# Minibinder design against Transposase IS200 like protein

The target is Transposase IS200 like protein from Gammaproteobacteria.

Target sequence: MARKPRFCPAGVPQHIIHRGANRQFIFKNTADFEFYLTKLTSYSNQFGVQLLVWVLMSNHVHLLVTPSNDDAITIMMQRLAGSYGRYFNTRYKCTGPIWEGRFKNIPVINPTHLEQIKAYIENNPVRAGICGDESQYRWSSAFSGRR

Starting binder: QEELIRILFALLEVYDKNVFSGNERFEKIIEELEDQILEVGMMAVKAADPKLYEILDKGNRAERNR

Modelled complex:
């Protein structure tokens, strides 16, 4: 498939997937996760994107989001990927893209499908063997310790 | 349909467990599974809401032409 859907119309929930280039670890330290999450939160507020569910894995991210306008997700993801890429390259003295191309987005319009995606995203750390319960993984919207 | 998407995500999970090995074979399979999930998702939209599908399809074409 040479091209991926990129249009994210207002009000339509989207499952976002964005992977590190060549399956590289894009989060290596606590500070890396914190930087991405801070920018994710800031840009989502700035561009009017509602964060429903999210998880930051060591080599990829999953987001479930609803945009308030047709350009919101594209702008947010462009800023987020760029800002994090510059941070990563500066911190680890690297050059070049850290992301494997553009993010993928899958529209979600069925309530049952929406719940399946939510469960998939939130359970990812348990399936990966990182924790025994999804509420224990710090870098997820399911984390019970978040203020 | 929802069952097919659920099955594709289950397969993706199995292959994601092997991403830590650095295996290029699994990397390609994961990308293919993500593309399949995207295609099935778009077909599900087409079946459930043809007007939304046309909006998404036209919008995607417009984005490719920018």
């Amino acid at each position: 498939m040479a091209r991926k859907p990129r249009f994210c119309p207002a009000g339509v929930p989207q499952h976002i997937i964005h992977r590190g280039a060549n399956r590289q670890f894009i989060f290596k330290n606590t500070a890396d996760f914190e930087f991405y999450l801070t920018k994710l939160t800031s840009y989502s507020n700035q561009f009017g994107v509602q964060l429903l569910v999210w998880v930051l894995m060591s080599n990829h991210v999953h987001l479930l989001v609803t945009p308030s306008n047709d350009d919101a997700i594209t702008i947010m993801m462009q800023r987020l990927a760029g800002s994090y890429g510059r941070y990563f390259n500066t911190r680890y003295k690297c050059t070049g893209p850290i992301w494997e191309g553009r993010f993928k987005n899958i529209p979600v319009i069925n309530p049952t499908h929406l719940e399946q995606i939510k469960a998939y995203i939130e359970n990812n750390p348990v399936r990966a063997g990182i924790c025994g319960d999804e509420s224990q993984y710090r870098w997820s919207s399911a984390f019970s310790g978040r203020r | 349909q929802e069952e097919l998407i659920r099955i594709l995500f289950a397969l993706l999970e199995v292959y994601d467990k092997n991403v830590f090995s650095g295996n290029e074979r699994f990397e390609k399979i994961i990308e293919e599974l993500e593309d399949q999930i995207l295609e099935v998702g778009m077909m599900a939209v087409k079946a459930a809401d043809p007007k939304l599908y046309e909006i998404l399809d036209k919008g995607n074409r417009a984005e490719r032409n920018r």

All structures and outcomes here come from comparing computer predictions of the interface, not from measurements.

## Charged contacts and the helix 3 edge

The first candidate gives the binder valine in place of Glu13, glutamine in place of Glu34 and tyrosine in place of Asp49. Predicted affinity is lower than for the starting design, which is the reference until a candidate improves on it. Originally, Glu13 on helix 1 forms a salt bridge with target Arg127, Glu34 on helix 2 pairs with target Arg19 and Lys104, and loop residue Asp49 grazes target Ile109. The candidate cannot be placed reliably. Lost charge pairing is a plausible cause, though no single change is isolated.

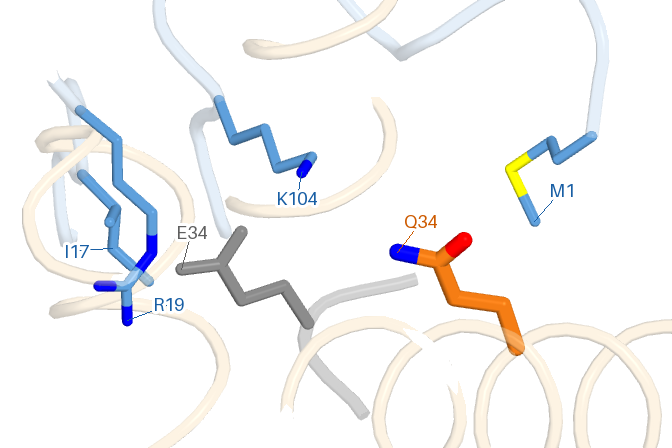
Glutamine (orange) in place of Glu34 (gray), overlaid on the earlier pose, with target Met1, Ile17, Arg19 and Lys104 in blue. Throughout, dashed lines are the polar contacts of just the one model drawn; the description keeps to bonds found in a majority of the models.

With alanine in place of Leu52, the binder is less likely to bind, by the model. This helix 3 leucine rests against target Ile109, and without it the docking is uncertain. A methyl group is probably too short to preserve that hydrophobic contact.

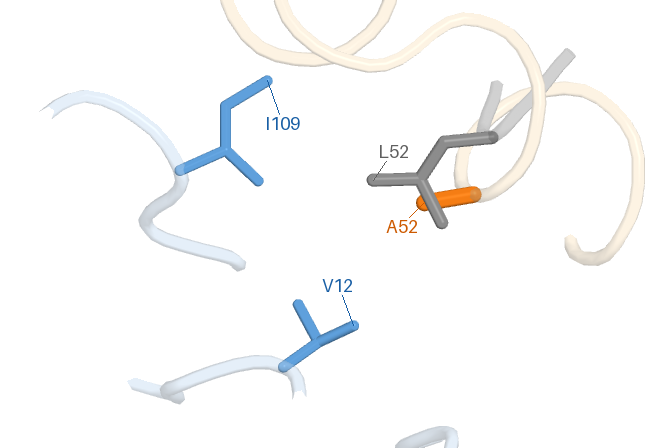
Alanine in place of Leu52, overlaid on the earlier pose, near target Val12 and Ile109.

Glutamate in place of Lys17, histidine in place of Glu31 and serine in place of Glu34 together lower predicted affinity. In the reference, Lys17 lies against target Arg127 and Glu31 just reaches target Lys104. No dependable pose emerges. Serine cannot reproduce the salt bridges of Glu34, which may again matter, although the other changes could contribute.

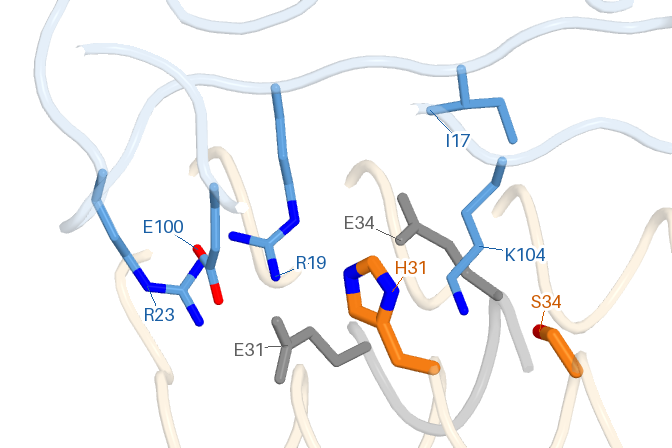
Histidine in place of Glu31 and serine in place of Glu34, with target Ile17, Arg19, Arg23, Glu100 and Lys104.

## Helix 1 and the start of helix 2

The next candidate has lysine in place of Glu2, threonine in place of Ser21 and alanine in place of Val45. Predicted affinity is much higher, and all three changes enter the reference. Lys2 gives up the glutamate's hydrogen bond to target Asn110, and binder position 21 has no lasting contact either way. On helix 2, Ala45 only brushes target Ile109, whereas valine packed against both it and target Pro107.

Helix 1 also trades contacts. Binder Ile5 gains target Ile109, binder Phe9 leaves target His15 for His113 and Gln116, and binder Glu13 and Asp16 lose salt bridges to target Arg127 and Arg19, respectively. The binder may be settling into a closer fit, but no single change can take the credit.

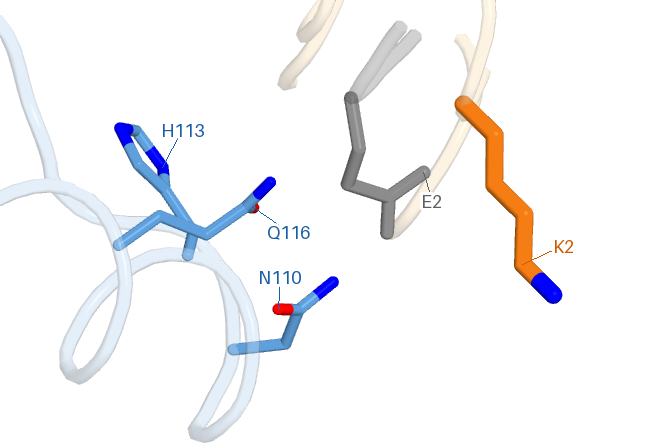
Lysine in place of Glu2, with target Asn110, His113 and Gln116.

Arginine in place of Glu13 makes the design far less likely to bind, by the model. The backbone of Glu13 hydrogen-bonds to target Tyr120 in the reference, while the candidate has no trustworthy pose. Arginine has the same backbone, so that bond does not explain the result. Its bulky, positive guanidinium group may fit poorly near target Arg127.

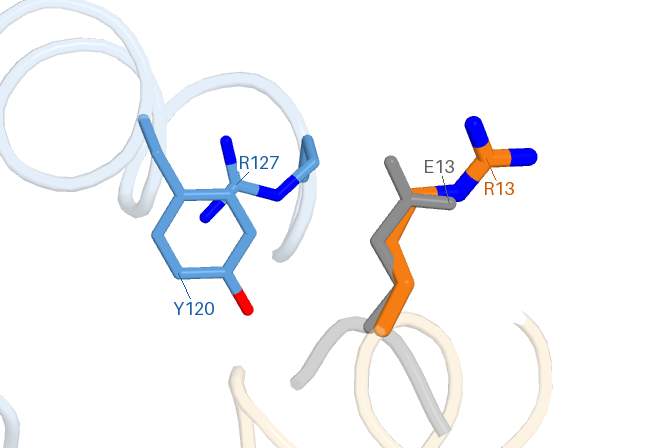
Arginine in place of Glu13, overlaid on the earlier pose, beside target Tyr120 and Arg127.

With tryptophan in place of Glu24, at the start of helix 2, predicted affinity is much lower. The ring packs against target Arg23, which glutamate hardly reached, but the whole binder shifts. Despite gains elsewhere, including a salt bridge from binder Asp16 to target Arg127, binder Ile5 loses target Ile109 and His113, and binder Leu12 loses target His15. The disturbed helix 1 packing seems to outweigh the new contacts.

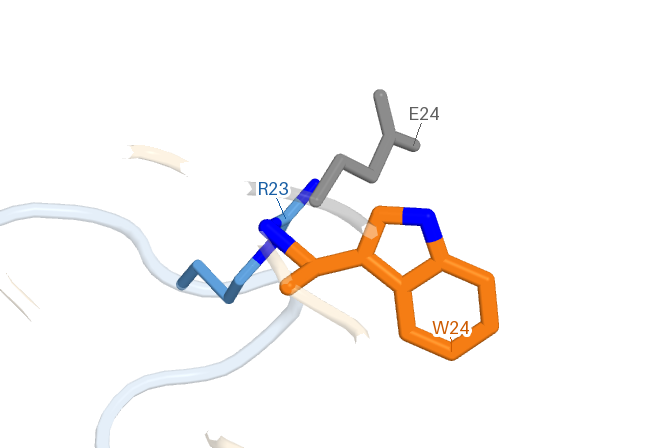
Tryptophan in place of Glu24 beside target Arg23, with the old binder overlaid on the new pose.

Asparagine in place of Phe9 lowers predicted affinity. The phenyl ring lies along a target helix, against His113, Gln116, Ile117 and Tyr120, whereas asparagine only skims the last three. Binder Leu38 also loses target Ile106. A small polar amide probably cannot cover this surface as a broad nonpolar ring does.

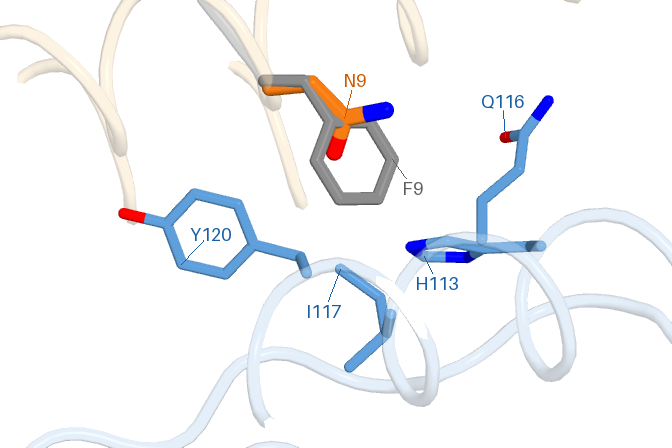
Asparagine in place of Phe9, facing target His113, Gln116, Ile117 and Tyr120.

A candidate with leucine in place of Asn18 is more likely to bind, by the model, and becomes the reference. Neither side chain makes lasting contact with the target, and binder Gly22 and Asp35 lose their respective contacts with target Arg23 and Met1, so contacts do not explain the gain. Leucine favors helices more than asparagine does and may steady helix 1.

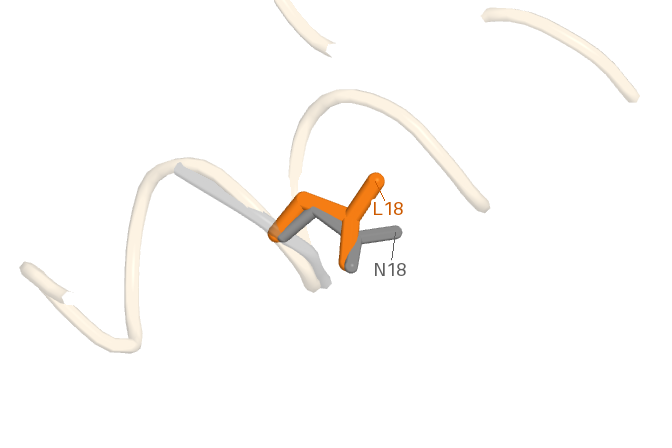
Leucine in place of Asn18, with no target residue near enough to draw.

## The first loop, the rim and helix 3

Lysine in place of Glu39 leaves predicted affinity about the same, and the change is not kept. Neither residue engages the target from this helix 2 position, which probably explains why charge reversal is tolerated.

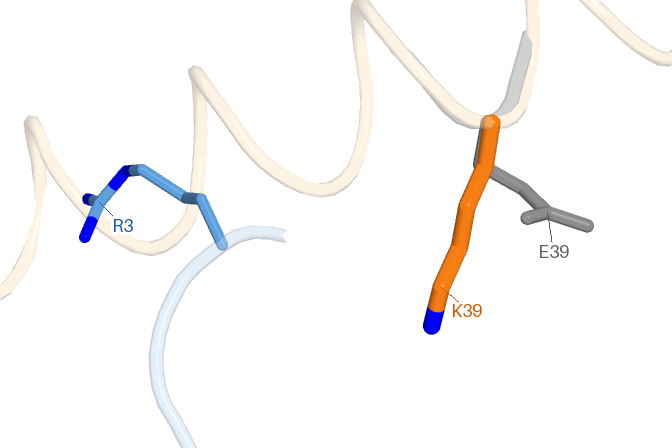
Lysine in place of Glu39, with target Arg3.

Combining isoleucine in place of Phe20, alanine in place of Gly22 and phenylalanine in place of Glu39 gives a design about as likely to bind, by the model. Phe20, at the end of helix 1, touches target Met57, Ala128 and Ile130, of which isoleucine keeps only Met57. Ala22, like glycine, brushes target Arg23 and Asn59. New contacts from binder Phe39 to target Met1 and binder Glu27 to target Arg23 may offset the lost packing. The reference stands.

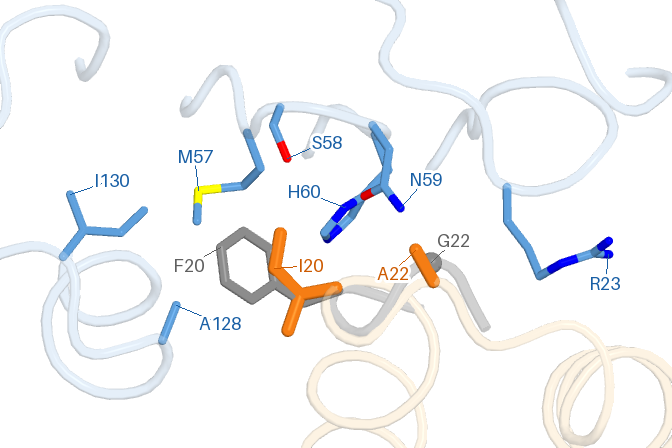
Isoleucine in place of Phe20 and alanine in place of Gly22, near target Arg23, Met57, Asn59, Ala128 and Ile130.

With lysine in place of both Glu13 and Glu39, plus aspartate in place of Asn60, predicted affinity is essentially unchanged, so none is adopted. On helix 3, Asp60 retains the hydrogen bond to the backbone of target Phe7 and adds a salt bridge to target Arg6. Lys13 only grazes target Tyr120, losing the hydrogen bond there and the packing against target Arg127, while Lys39 stays unengaged. Gains and losses may cancel. In this setting, at least, binder position 13 tolerates a positive charge.

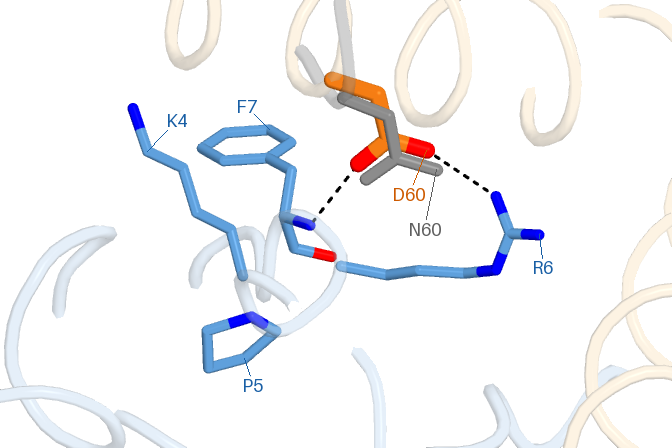
Aspartate in place of Asn60, alongside target Lys4, Pro5, Arg6 and Phe7.

Aspartate in place of Asn23 makes little difference to predicted affinity and is not carried forward. This loop position has no consistent target partner in either form. Binder Glu13 slips away from target Arg127, apparently at little cost.

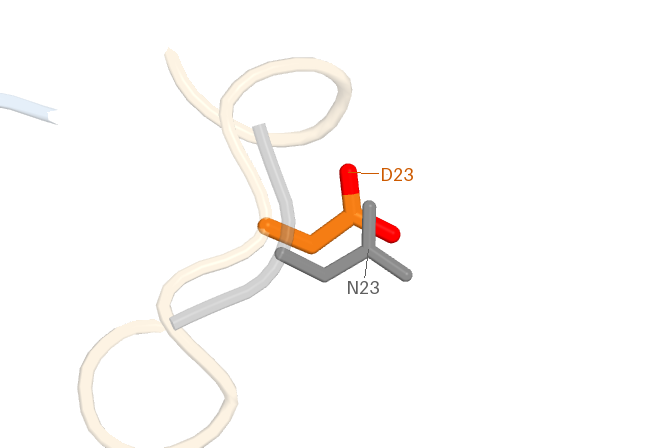
Aspartate in place of Asn23, with no target residue close enough to show.

Another candidate carries lysine in place of Glu39, glycine in place of Ala45 and leucine in place of Gly59. By the model, it is much less likely to bind. Lys39 remains free and Gly45, like alanine, skims target Ile109, while Leu59 swaps a faint contact with target Phe7 for one with target Pro5. Along helix 3, Leu52 and Leu56 leave target Val12 and Pro9 for target Phe7, and binder Asn60 loses its hydrogen bond. Leucine may crowd helix 3, or glycine may loosen helix 2. The lysine, harmless alone, is a less likely cause.

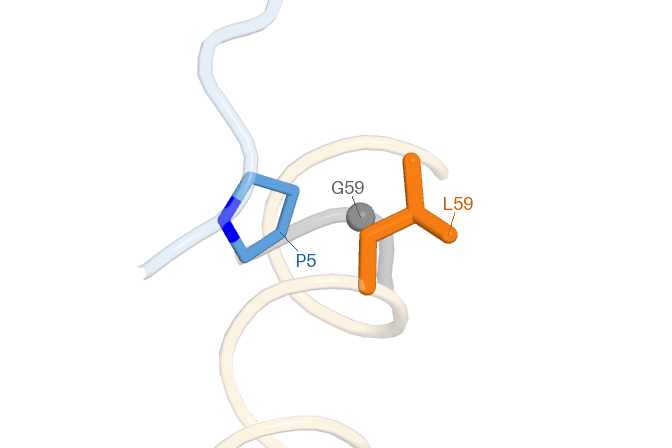
Leucine in place of Gly59 near target Pro5, with the old binder overlaid on the new pose.

## Around the target's strands

Glutamine in place of Ile5, leucine in place of Tyr15 and tyrosine in place of Gly22 result in lower predicted affinity. Gln5 keeps target His113 but loses target Ile109, and Leu15 scarcely reaches target Ile17, where tyrosine packed. Binder Asp16 also loses its hydrogen bond to target His60. Tyr22 now rests against target Asn22 and Arg23, but seemingly cannot make up for the thinner helix 1 contacts.

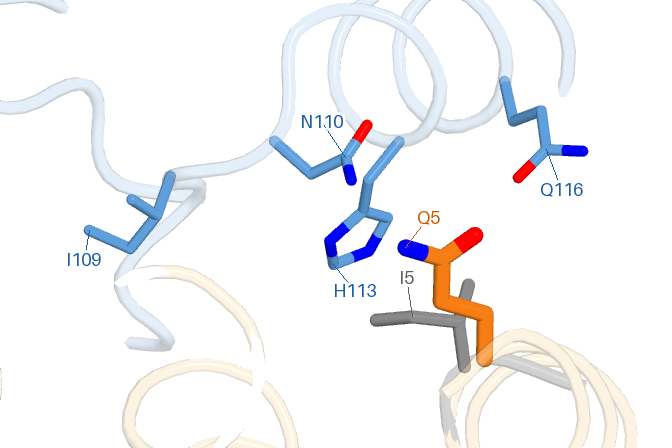
Glutamine in place of Ile5, with target Ile109, Asn110, His113 and Gln116.

When the binder has phenylalanine in place of Val19, tyrosine in place of Glu24 and lysine in place of Glu34, predicted affinity is far lower. Phe19 preserves valine's contacts with target Arg19, Asn59 and His60. Tyr24, however, forfeits a salt bridge to target Arg23, and Lys34 loses one to target Arg19 while bringing positive charge close to target Lys104. Binder Glu27 and Glu31 pair with those arginines instead, yet poorer charge matching remains a plausible explanation.

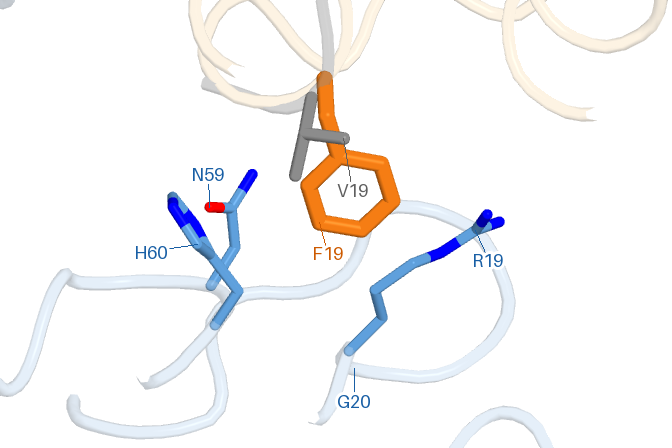
Phenylalanine in place of Val19, among target Arg19, Gly20, Asn59 and His60.

Glutamine in place of Leu12, histidine in place of Val19 and leucine in place of Asp35 leave the design less likely to bind, by the model. Gln12 exchanges packing against target His15 for a hydrogen bond, His19 adds one to the backbone of target Asn59, and Leu35 drops a slight contact with target Arg3. Meanwhile, binder Tyr15, Asp16 and Phe20 lose contacts with target Ile17, His60 and Met57, respectively. Polar groups must shed water to enter an interface, and the new bonds may not repay that cost and the lost packing.

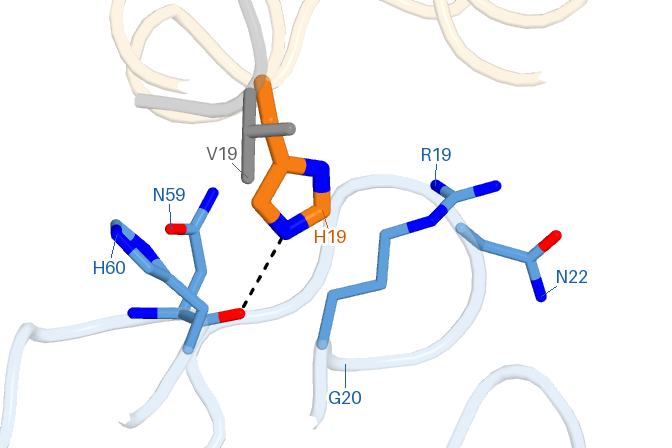
Histidine in place of Val19, with target Arg19, Gly20, Asn22, Asn59 and His60.

## The whole interface

The best design has lysine in place of Glu2, leucine in place of Asn18, threonine in place of Ser21 and alanine in place of Val45. Its interface is modelled with confidence, and its predicted affinity is much higher than the starting design's.

Final binder: QKELIRILFALLEVYDKLVFTGNERFEKIIEELEDQILEVGMMAAKAADPKLYEILDKGNRAERNR

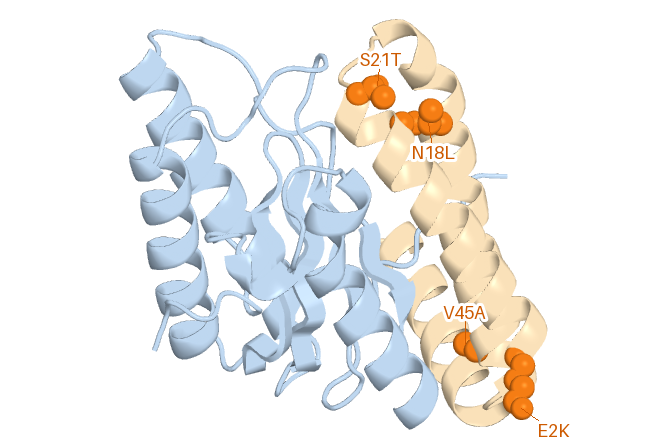
The final complex, with the target pale blue, the binder pale orange and side chains that differ from the start as orange spheres.

The predictions favor a largely hydrophobic face on binder helix 1. A broad nonpolar side chain at position 9, against target Ile117 and Tyr120, has the most direct support. Combined changes also point to Ile5 against target Ile109, Leu12 against target His15 and Tyr15 against target Ile17. Among these sits binder Asp16, never varied, which hydrogen-bonds to target His60, His62, Tyr120 and Asn124 and pairs with target Arg127.

On helix 2, the predictions favor acids at positions 24 and 34, facing target Arg23 and Arg19. On helix 3, they favor leucine at 52, near target Val12, and asparagine or aspartate at 60 to bond with the backbone of target Phe7. Binder position 18 does better with leucine despite making no steady contact, while 23 and 39 tolerate a different charge.

In the binder, the predictions argue against arginine at 13, tryptophan at 24, polar replacements on the hydrophobic face, and glycine at 45 combined with leucine at 59. Every candidate that replaces Glu34 also has lower predicted affinity, though each carries other changes too.